# Fitting a nanobody to a helical face of 7,8-dihydroneopterin aldolase

This site on 7,8-dihydroneopterin aldolase from a Chlamydiota bacterium mixes greasy side chains with polar and charged ones, spread over helices and adjoining loops. A binder must cover the hydrocarbon without stranding polar groups that would otherwise bond to water. Here the binder is a 112-residue nanobody, and all structures and outcomes are computed, not measured.

Target: MRGIIKIADLKVRCTIGVSSEEREKEQELSIDLDLESNFSKCVTTDAIEDAINYDEVIQLVRQTALSKPFRLLETFASELLHALFESFPVSWAKITVKKPALCAAIELERRR

Starting nanobody: EVQLVESGGGLVQAGGSLRLSCVASGIALSELVMAWYRQPPGNERDWVATILFKVLLYADSVKGRFTVSRDNAKNTLYLQMNSLEPEDTATYYCWDALRKIWGQGTLVTVSS

Predicted starting complex, target first:
Amino acid sequence: MRGIIKIADLKVRCTIGVSSEEREKEQELSIDLDLESNFSKCVTTDAIEDAINYDEVIQLVRQTALSKPFRLLETFASELLHALFESFPVSWAKITVKKPALCAAIELERRR
Amino acid sequence: EVQLVESGGGLVQAGGSLRLSCVASGIALSELVMAWYRQPPGNERDWVATILFKVLLYADSVKGRFTVSRDNAKNTLYLQMNSLEPEDTATYYCWDALRKIWGQGTLVTVSS
Repeated sequence: MRGIIKIADLKVRCTIGVSSEEREKEQELSIDLDLESNFSKCVTTDAIEDAINYDEVIQLVRQTALSKPFRLLETFASELLHALFESFPVSWAKITVKKPALCAAIELERRR
Repeated sequence: EVQLVESGGGLVQAGGSLRLSCVASGIALSELVMAWYRQPPGNERDWVATILFKVLLYADSVKGRFTVSRDNAKNTLYLQMNSLEPEDTATYYCWDALRKIWGQGTLVTVSS
């Protein structure tokens, strides 16, 4: 049983920017995640250890934003995709990163 | 209270190796994004490497030469530095990004 976990409008405060002056100022990003995984075991066992833990996903997103000095949203999204695939049993993911102050967004997706 | 203590710095010839340690107290490193930064003499701190859950990230200048790792039993973050170059001379700091806590640093000097 393939399913999609959706996390919408996750607010993340970070310091992403091209210049060091931009990175000194905190900004807010809005992030949407679609994560495909196999639900067959967790729907049978009803056990958290057999499912993707939503809190852990959210913590990974926030910690990825803190993991290094990012210049570009594209780089952040790429590193976040990498971290999601390494940390969770995800077969496909789509990430939309929105920078509301600039009315701009980027979207990346990856299949395992 | 959270404390980070670096050790393992010293004088080494170009081409040599060193392993830096960062012992944490007051937190469990297994739950945190942790990073190494370095400050060359007279310069700002530069990002070196990060451990983010199961993902290892490296600055381009150290990729393939440096390895970051974590020993959860000893609550210790490591930086293995191989093929050292004079440009690697700096004070090395470990960094807790969530709590914004620096260690006191350990000096690495690479002679030609």

Numbering is sequential along each chain and follows no antibody scheme. Initially, the nanobody's Val33 (CDR1), Thr50, Leu52 and Phe53 (CDR2), and Ala97 and Leu98 (CDR3) gather around the target helix carrying Leu60, Gln63, Thr64, Leu66 and Ser67. Framework Trp47 lies against the target's Lys68 and Pro69.

Every substitution is in the nanobody. Each mutant is built on and compared with the reference, the best design so far.

## 1. Position 50

Q: What happens on changing threonine 50 to asparagine in CDR2?

A: The modelled interface deteriorates sharply. Thr50 rests against the target's Ser67 and hydrogen-bonds to its backbone, whereas the mutant has no reliable predicted placement. Asparagine can also form hydrogen bonds, but its amide reaches farther than threonine's hydroxyl and probably fits this spot poorly.

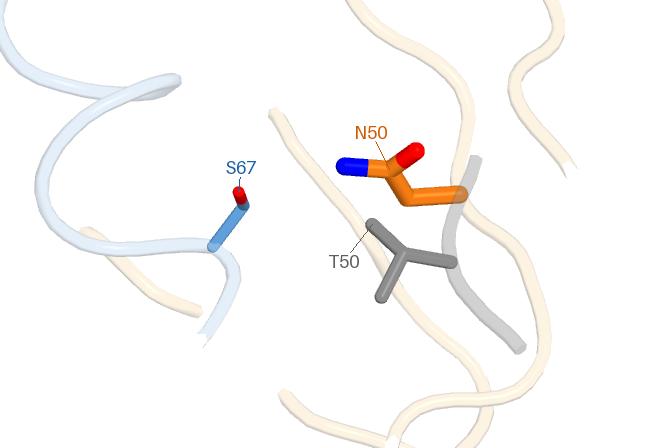
Threonine 50 to asparagine near target Ser67, with the old side chain gray, the new one orange and target residues blue. The close-ups each come from a single predicted structure, whose polar contacts are dashed; the discussion ignores those that don't recur across predictions.

## 2. Position 33

Q: How does valine 33 to proline fare in CDR1?

A: It is computed to be highly unfavorable. Val33 touches the target's Gln63 and Ser67, and its backbone hydrogen-bonds to Gln63. With proline, no dependable binding mode emerges. Its ring removes the backbone NH and restricts the chain, which may disturb this close approach.

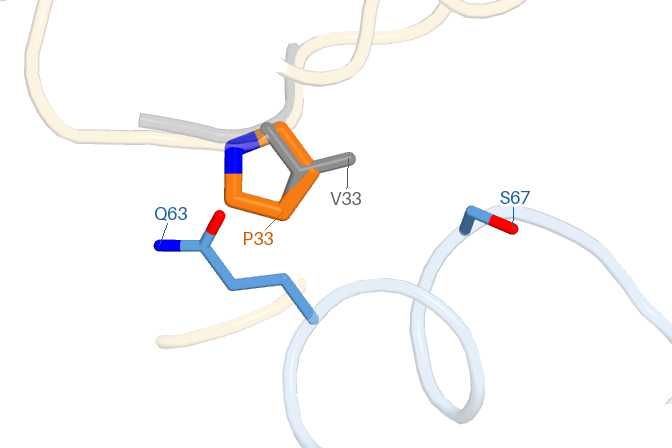
Valine 33 to proline, with target Gln63 and Ser67.

## 3. Position 57

Q: What follows from leucine 57 to methionine in CDR2?

A: The modelled interaction gets stronger, and this mutant becomes the reference. Leu57 only grazes the target's Ser67, Lys68 and Glu79, while Met57 settles against Ser67. A flexible, unbranched side chain plausibly reaches a surface that leucine's fork cannot follow.

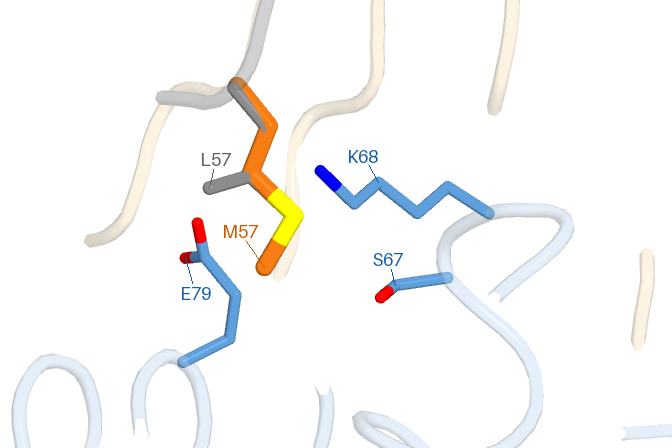
Leucine 57 to methionine, with target Ser67, Lys68 and Glu79.

## 4. Position 97

Q: What is the effect of alanine 97 to tyrosine in CDR3?

A: The modelled interaction gets much weaker. Ala97 sets its methyl group against the target's Leu66, but the mutant cannot be positioned with confidence. If a methyl already spans the gap, a phenol ring probably has too little room.

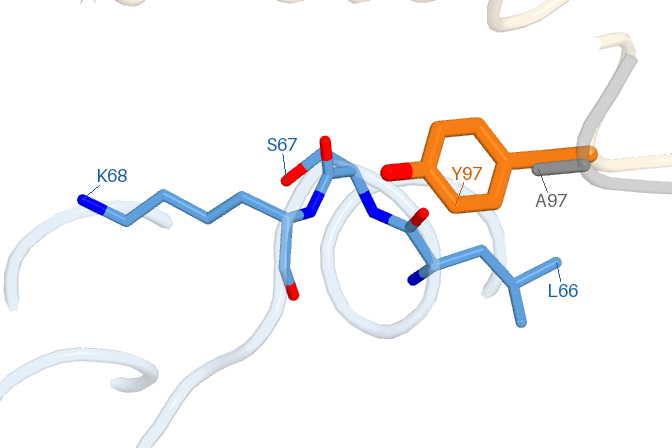
Alanine 97 to tyrosine, laid onto the earlier design's pose, with target Leu66, Ser67 and Lys68.

## 5. Position 33

Q: What does valine 33 to tyrosine do?

A: This substitution is computed to be strongly unfavorable. Valine's snug contact with the target's Gln63 and Ser67 gives way to an uncertain arrangement of the two proteins. Tyrosine keeps the backbone NH, so bulk is the likelier difficulty here.

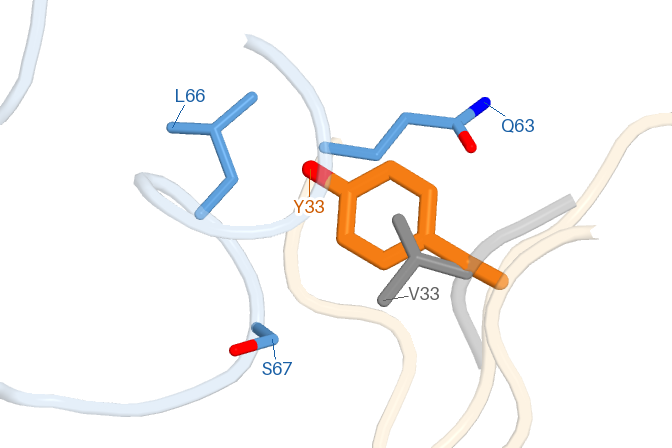
Valine 33 to tyrosine, with target Gln63, Leu66 and Ser67.

## 6. Position 50

Q: How does the design respond to threonine 50 to alanine?

A: The modelled interface deteriorates severely, leaving no trustworthy pose. Alanine lacks the hydroxyl that bonds to the backbone of the target's Ser67 and offers less surface. Crowding can hardly explain this result, so threonine appears to contribute something of its own.

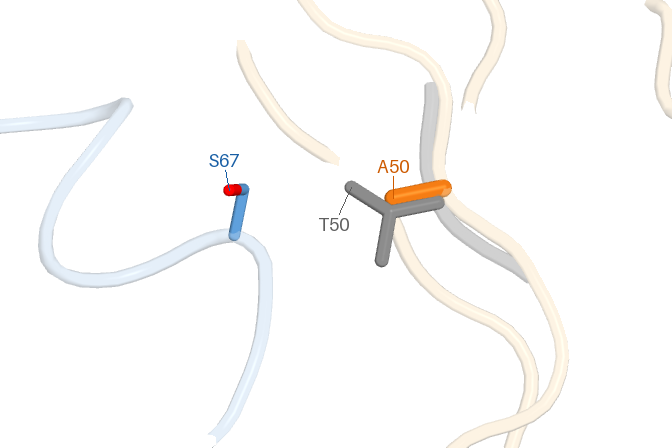
Threonine 50 to alanine, with target Ser67.

## 7. Position 52

Q: What comes of leucine 52 to phenylalanine in CDR2?

A: The modelled interface improves, and Phe52 joins Met57 in the reference. The ring keeps leucine's contacts with the target's Leu60, Gln63 and Thr64 and extends to Ser67, suggesting that a broad, flat side chain covers this helix better.

Nearby, the nanobody's Phe53, Lys54 and Met57 gain contacts with the target's Phe88, Ser87 and Lys68, respectively. Val33 loses its backbone hydrogen bond to Gln63, Val55 leaves the target's Glu86, and Leu98 leaves Gln63. The gain may therefore reflect a wider resettling.

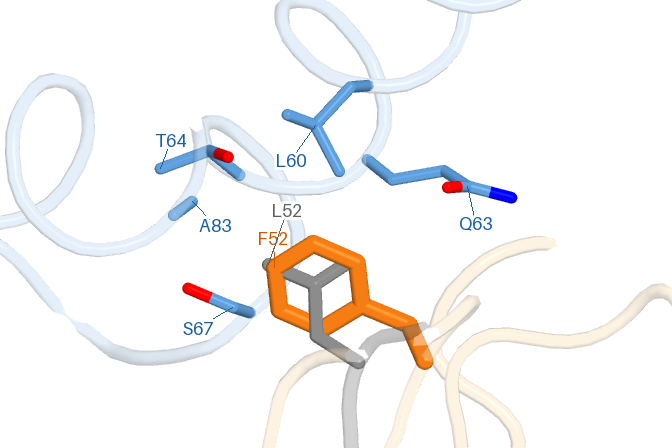
Leucine 52 to phenylalanine, with target Leu60, Gln63, Thr64, Ser67 and Ala83.

## 8. Position 52

Q: What about phenylalanine 52 to tyrosine?

A: The modelled interaction is essentially unchanged, and the reference keeps Phe52. Tyr52 touches the same target residues and adds a hydrogen bond to Thr64. That bond may merely repay the cost of taking the hydroxyl out of water.

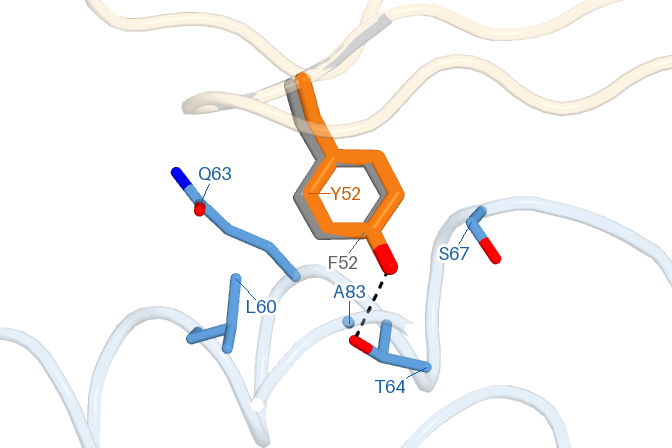
Phenylalanine 52 to tyrosine, with target Leu60, Gln63, Thr64, Ser67 and Ala83.

## 9. Position 97

Q: Where does alanine 97 to tryptophan lead?

A: The modelled interaction weakens drastically. Alanine's contact with the target's Leu66 is replaced by no credible docking arrangement. Tryptophan could suit a leucine neighbor chemically, but together with the tyrosine result, this points to a shortage of space.

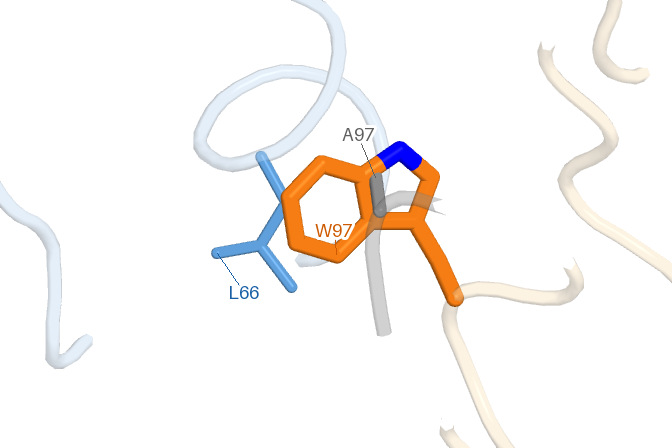
Alanine 97 to tryptophan, with target Leu66.

## 10. Positions 52 and 56

Q: What happens when phenylalanine 52 to proline is combined with leucine 56 to aspartate in CDR2?

A: The pair is computed to be very unfavorable, and the pose becomes uncertain. Proline removes the ring covering the target's Leu60, Gln63, Thr64 and Ser67 and may reshape the loop. Aspartate puts a charge where the nanobody's Leu56 only brushes the target's His82. Neither substitution is tested alone, so the blame cannot be divided.

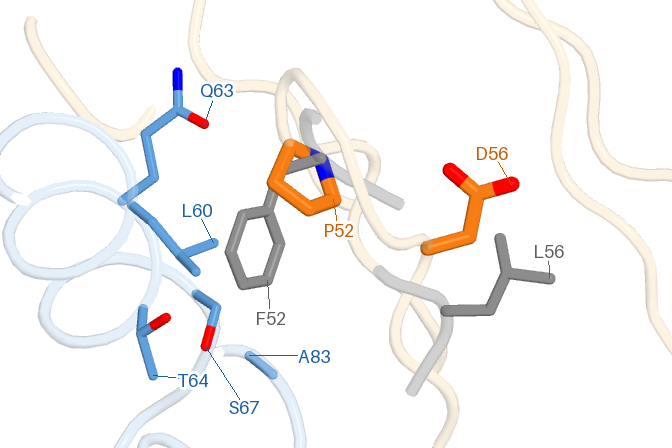
Phenylalanine 52 to proline and leucine 56 to aspartate, with target Leu60, Gln63, Thr64, Ser67 and Ala83.

## 11. Positions 33 and 98

Q: How do valine 33 to alanine and, in CDR3, leucine 98 to methionine fare together?

A: The modelled interface deteriorates. Ala33 regains the backbone hydrogen bond to the target's Gln63 but gives up valine's packing there. Met98 skims Gln63 and Leu66, where leucine skims only Leu66.

Elsewhere, the nanobody's Phe52 and Phe53 reach the target's Ala83 and Gln59, respectively, and its Lys100 forms a salt bridge with the target's Glu26. However, Phe53 leaves Phe88 and Lys54 leaves Ser87. The lost packing may outweigh the new contacts, though neither substitution can be singled out.

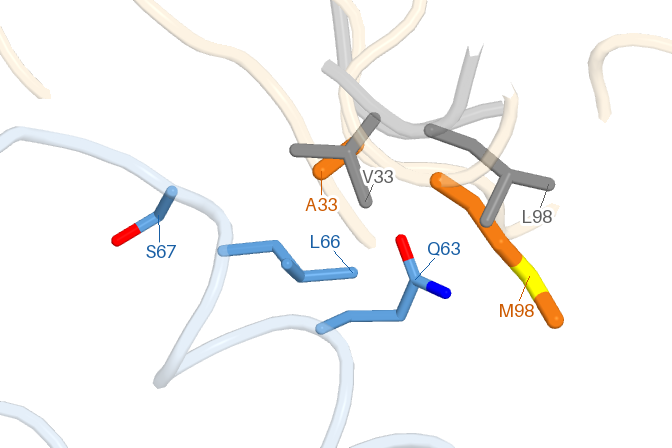
Valine 33 to alanine and leucine 98 to methionine, with target Gln63, Leu66 and Ser67.

## 12. Position 54

Q: What results from lysine 54 to histidine in CDR2?

A: The modelled interaction gets far weaker. Both side chains lie against the target's Ser87, so the contacts do not explain the drop. Lysine's positive charge might matter near the target's Glu86, but that is conjecture.

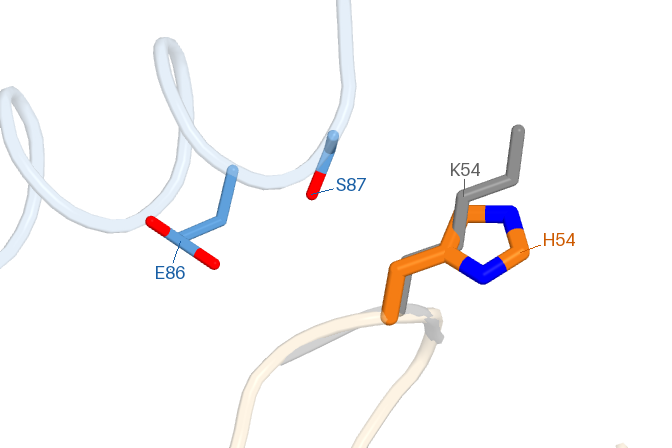
Lysine 54 to histidine, with target Glu86 and Ser87.

## 13. Positions 28 and 32

Q: What is the joint effect of alanine 28 to aspartate and leucine 32 to serine in CDR1?

A: The pair is computed to be favorable, and both substitutions enter the reference. Neither position touches the target consistently, before or after, so contacts offer no explanation. More polar side chains might suit solvent exposure or alter the loop's shape, and their separate contributions are unknown.

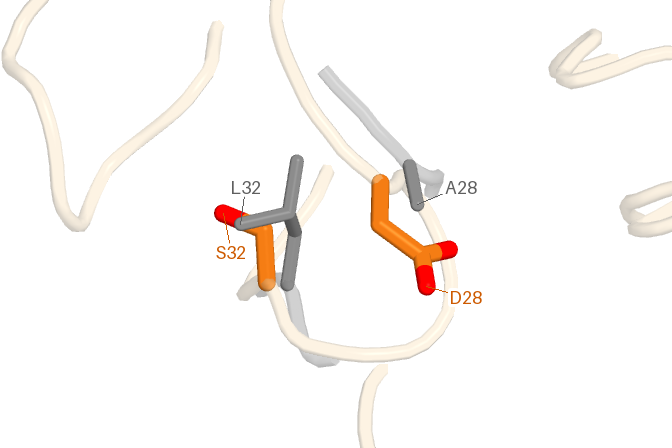
Alanine 28 to aspartate and leucine 32 to serine, with no target residue close enough to draw.

## 14. Position 50

Q: How does threonine 50 to isoleucine turn out?

A: The modelled interface deteriorates greatly. Ile50 still touches the target's Ser67 but cannot hydrogen-bond to its backbone. The nanobody's Trp47 also loses the target's Pro69, and Met57 loses Ser67 and Lys68. Isoleucine shares threonine's branching, so the results at this position suggest a need for a precisely placed hydroxyl on a compact side chain.

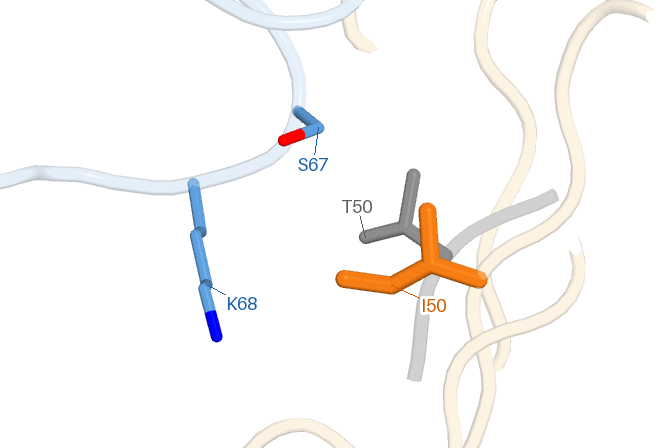
Threonine 50 to isoleucine, with target Ser67 and Lys68.

## 15. Position 55

Q: What does valine 55 to isoleucine do in CDR2?

A: The modelled interaction holds about level, and Val55 stays. Isoleucine keeps the contact with the target's Ala83 and adds Glu86, while the nanobody's Phe53 gains Gln59 and Gln63 but loses Ser87. The extra carbon seems to redistribute packing without a net benefit.

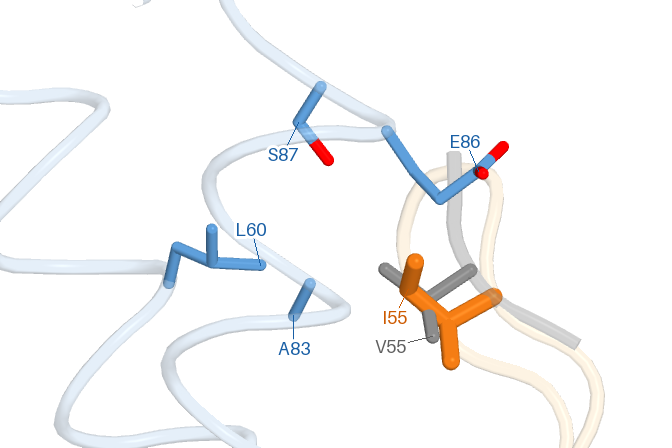
Valine 55 to isoleucine, with target Leu60, Ala83, Glu86 and Ser87.

## 16. Position 33

Q: What is the outcome of valine 33 to histidine?

A: The modelled interaction gets much weaker. Valine fits against the target's Gln63 and Ser67, whereas histidine yields no convincing placement. Its ring could in principle hydrogen-bond to these polar neighbors but, like tyrosine's, is probably too large.

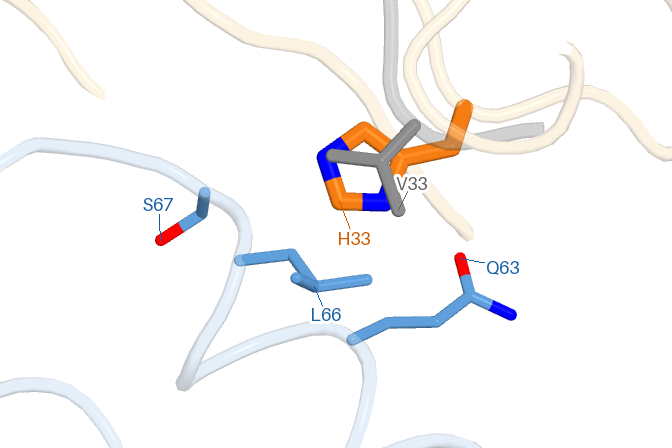
Valine 33 to histidine, with target Gln63, Leu66 and Ser67.

## What this target wants

The best design is mutant 13, which carries alanine 28 to aspartate, leucine 32 to serine, leucine 52 to phenylalanine and leucine 57 to methionine. Its modelled interaction is far stronger than the starting design's, and its interface is predicted with confidence.

Final nanobody: EVQLVESGGGLVQAGGSLRLSCVASGIDLSESVMAWYRQPPGNERDWVATIFFKVLMYADSVKGRFTVSRDNAKNTLYLQMNSLEPEDTATYYCWDALRKIWGQGTLVTVSS

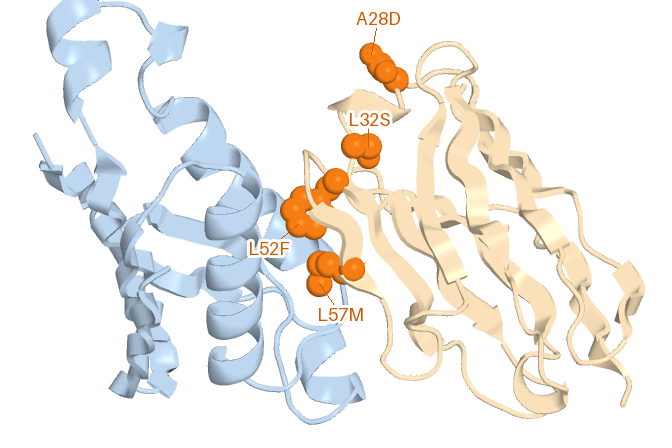
The whole final complex, with the target pale blue, the nanobody pale orange and side chains that differ from the start as orange spheres.

The predictions favor an interface carried mainly by CDR2. Thr50 supplies a hydrogen bond to the backbone of the target's Ser67. Position 52 suits phenylalanine or tyrosine across the target's Leu60, Gln63, Thr64 and Ser67, and flexible Met57 reaches Ser67, Lys68 and Glu79. Lysine is preferred to histidine at position 54, beside the target's Ser87, while valine or isoleucine serves at 55, against Ala83.

The nanobody's Phe53 meets the target's Glu56, Leu60, Ser87 and Phe88, and Trp47 covers Lys68 and Pro69, though neither is varied. Away from the contact surface, Asp28 and Ser32 are favored as a pair.

The predictions also favor compact side chains at the apparently tight spots: Val33 against the target's Gln63 and Ser67, and Ala97 against Leu66. They argue against aromatic rings at either position, proline at 33, proline at 52 combined with aspartate at 56, alanine at 33 combined with methionine at 98, and every tested replacement of Thr50.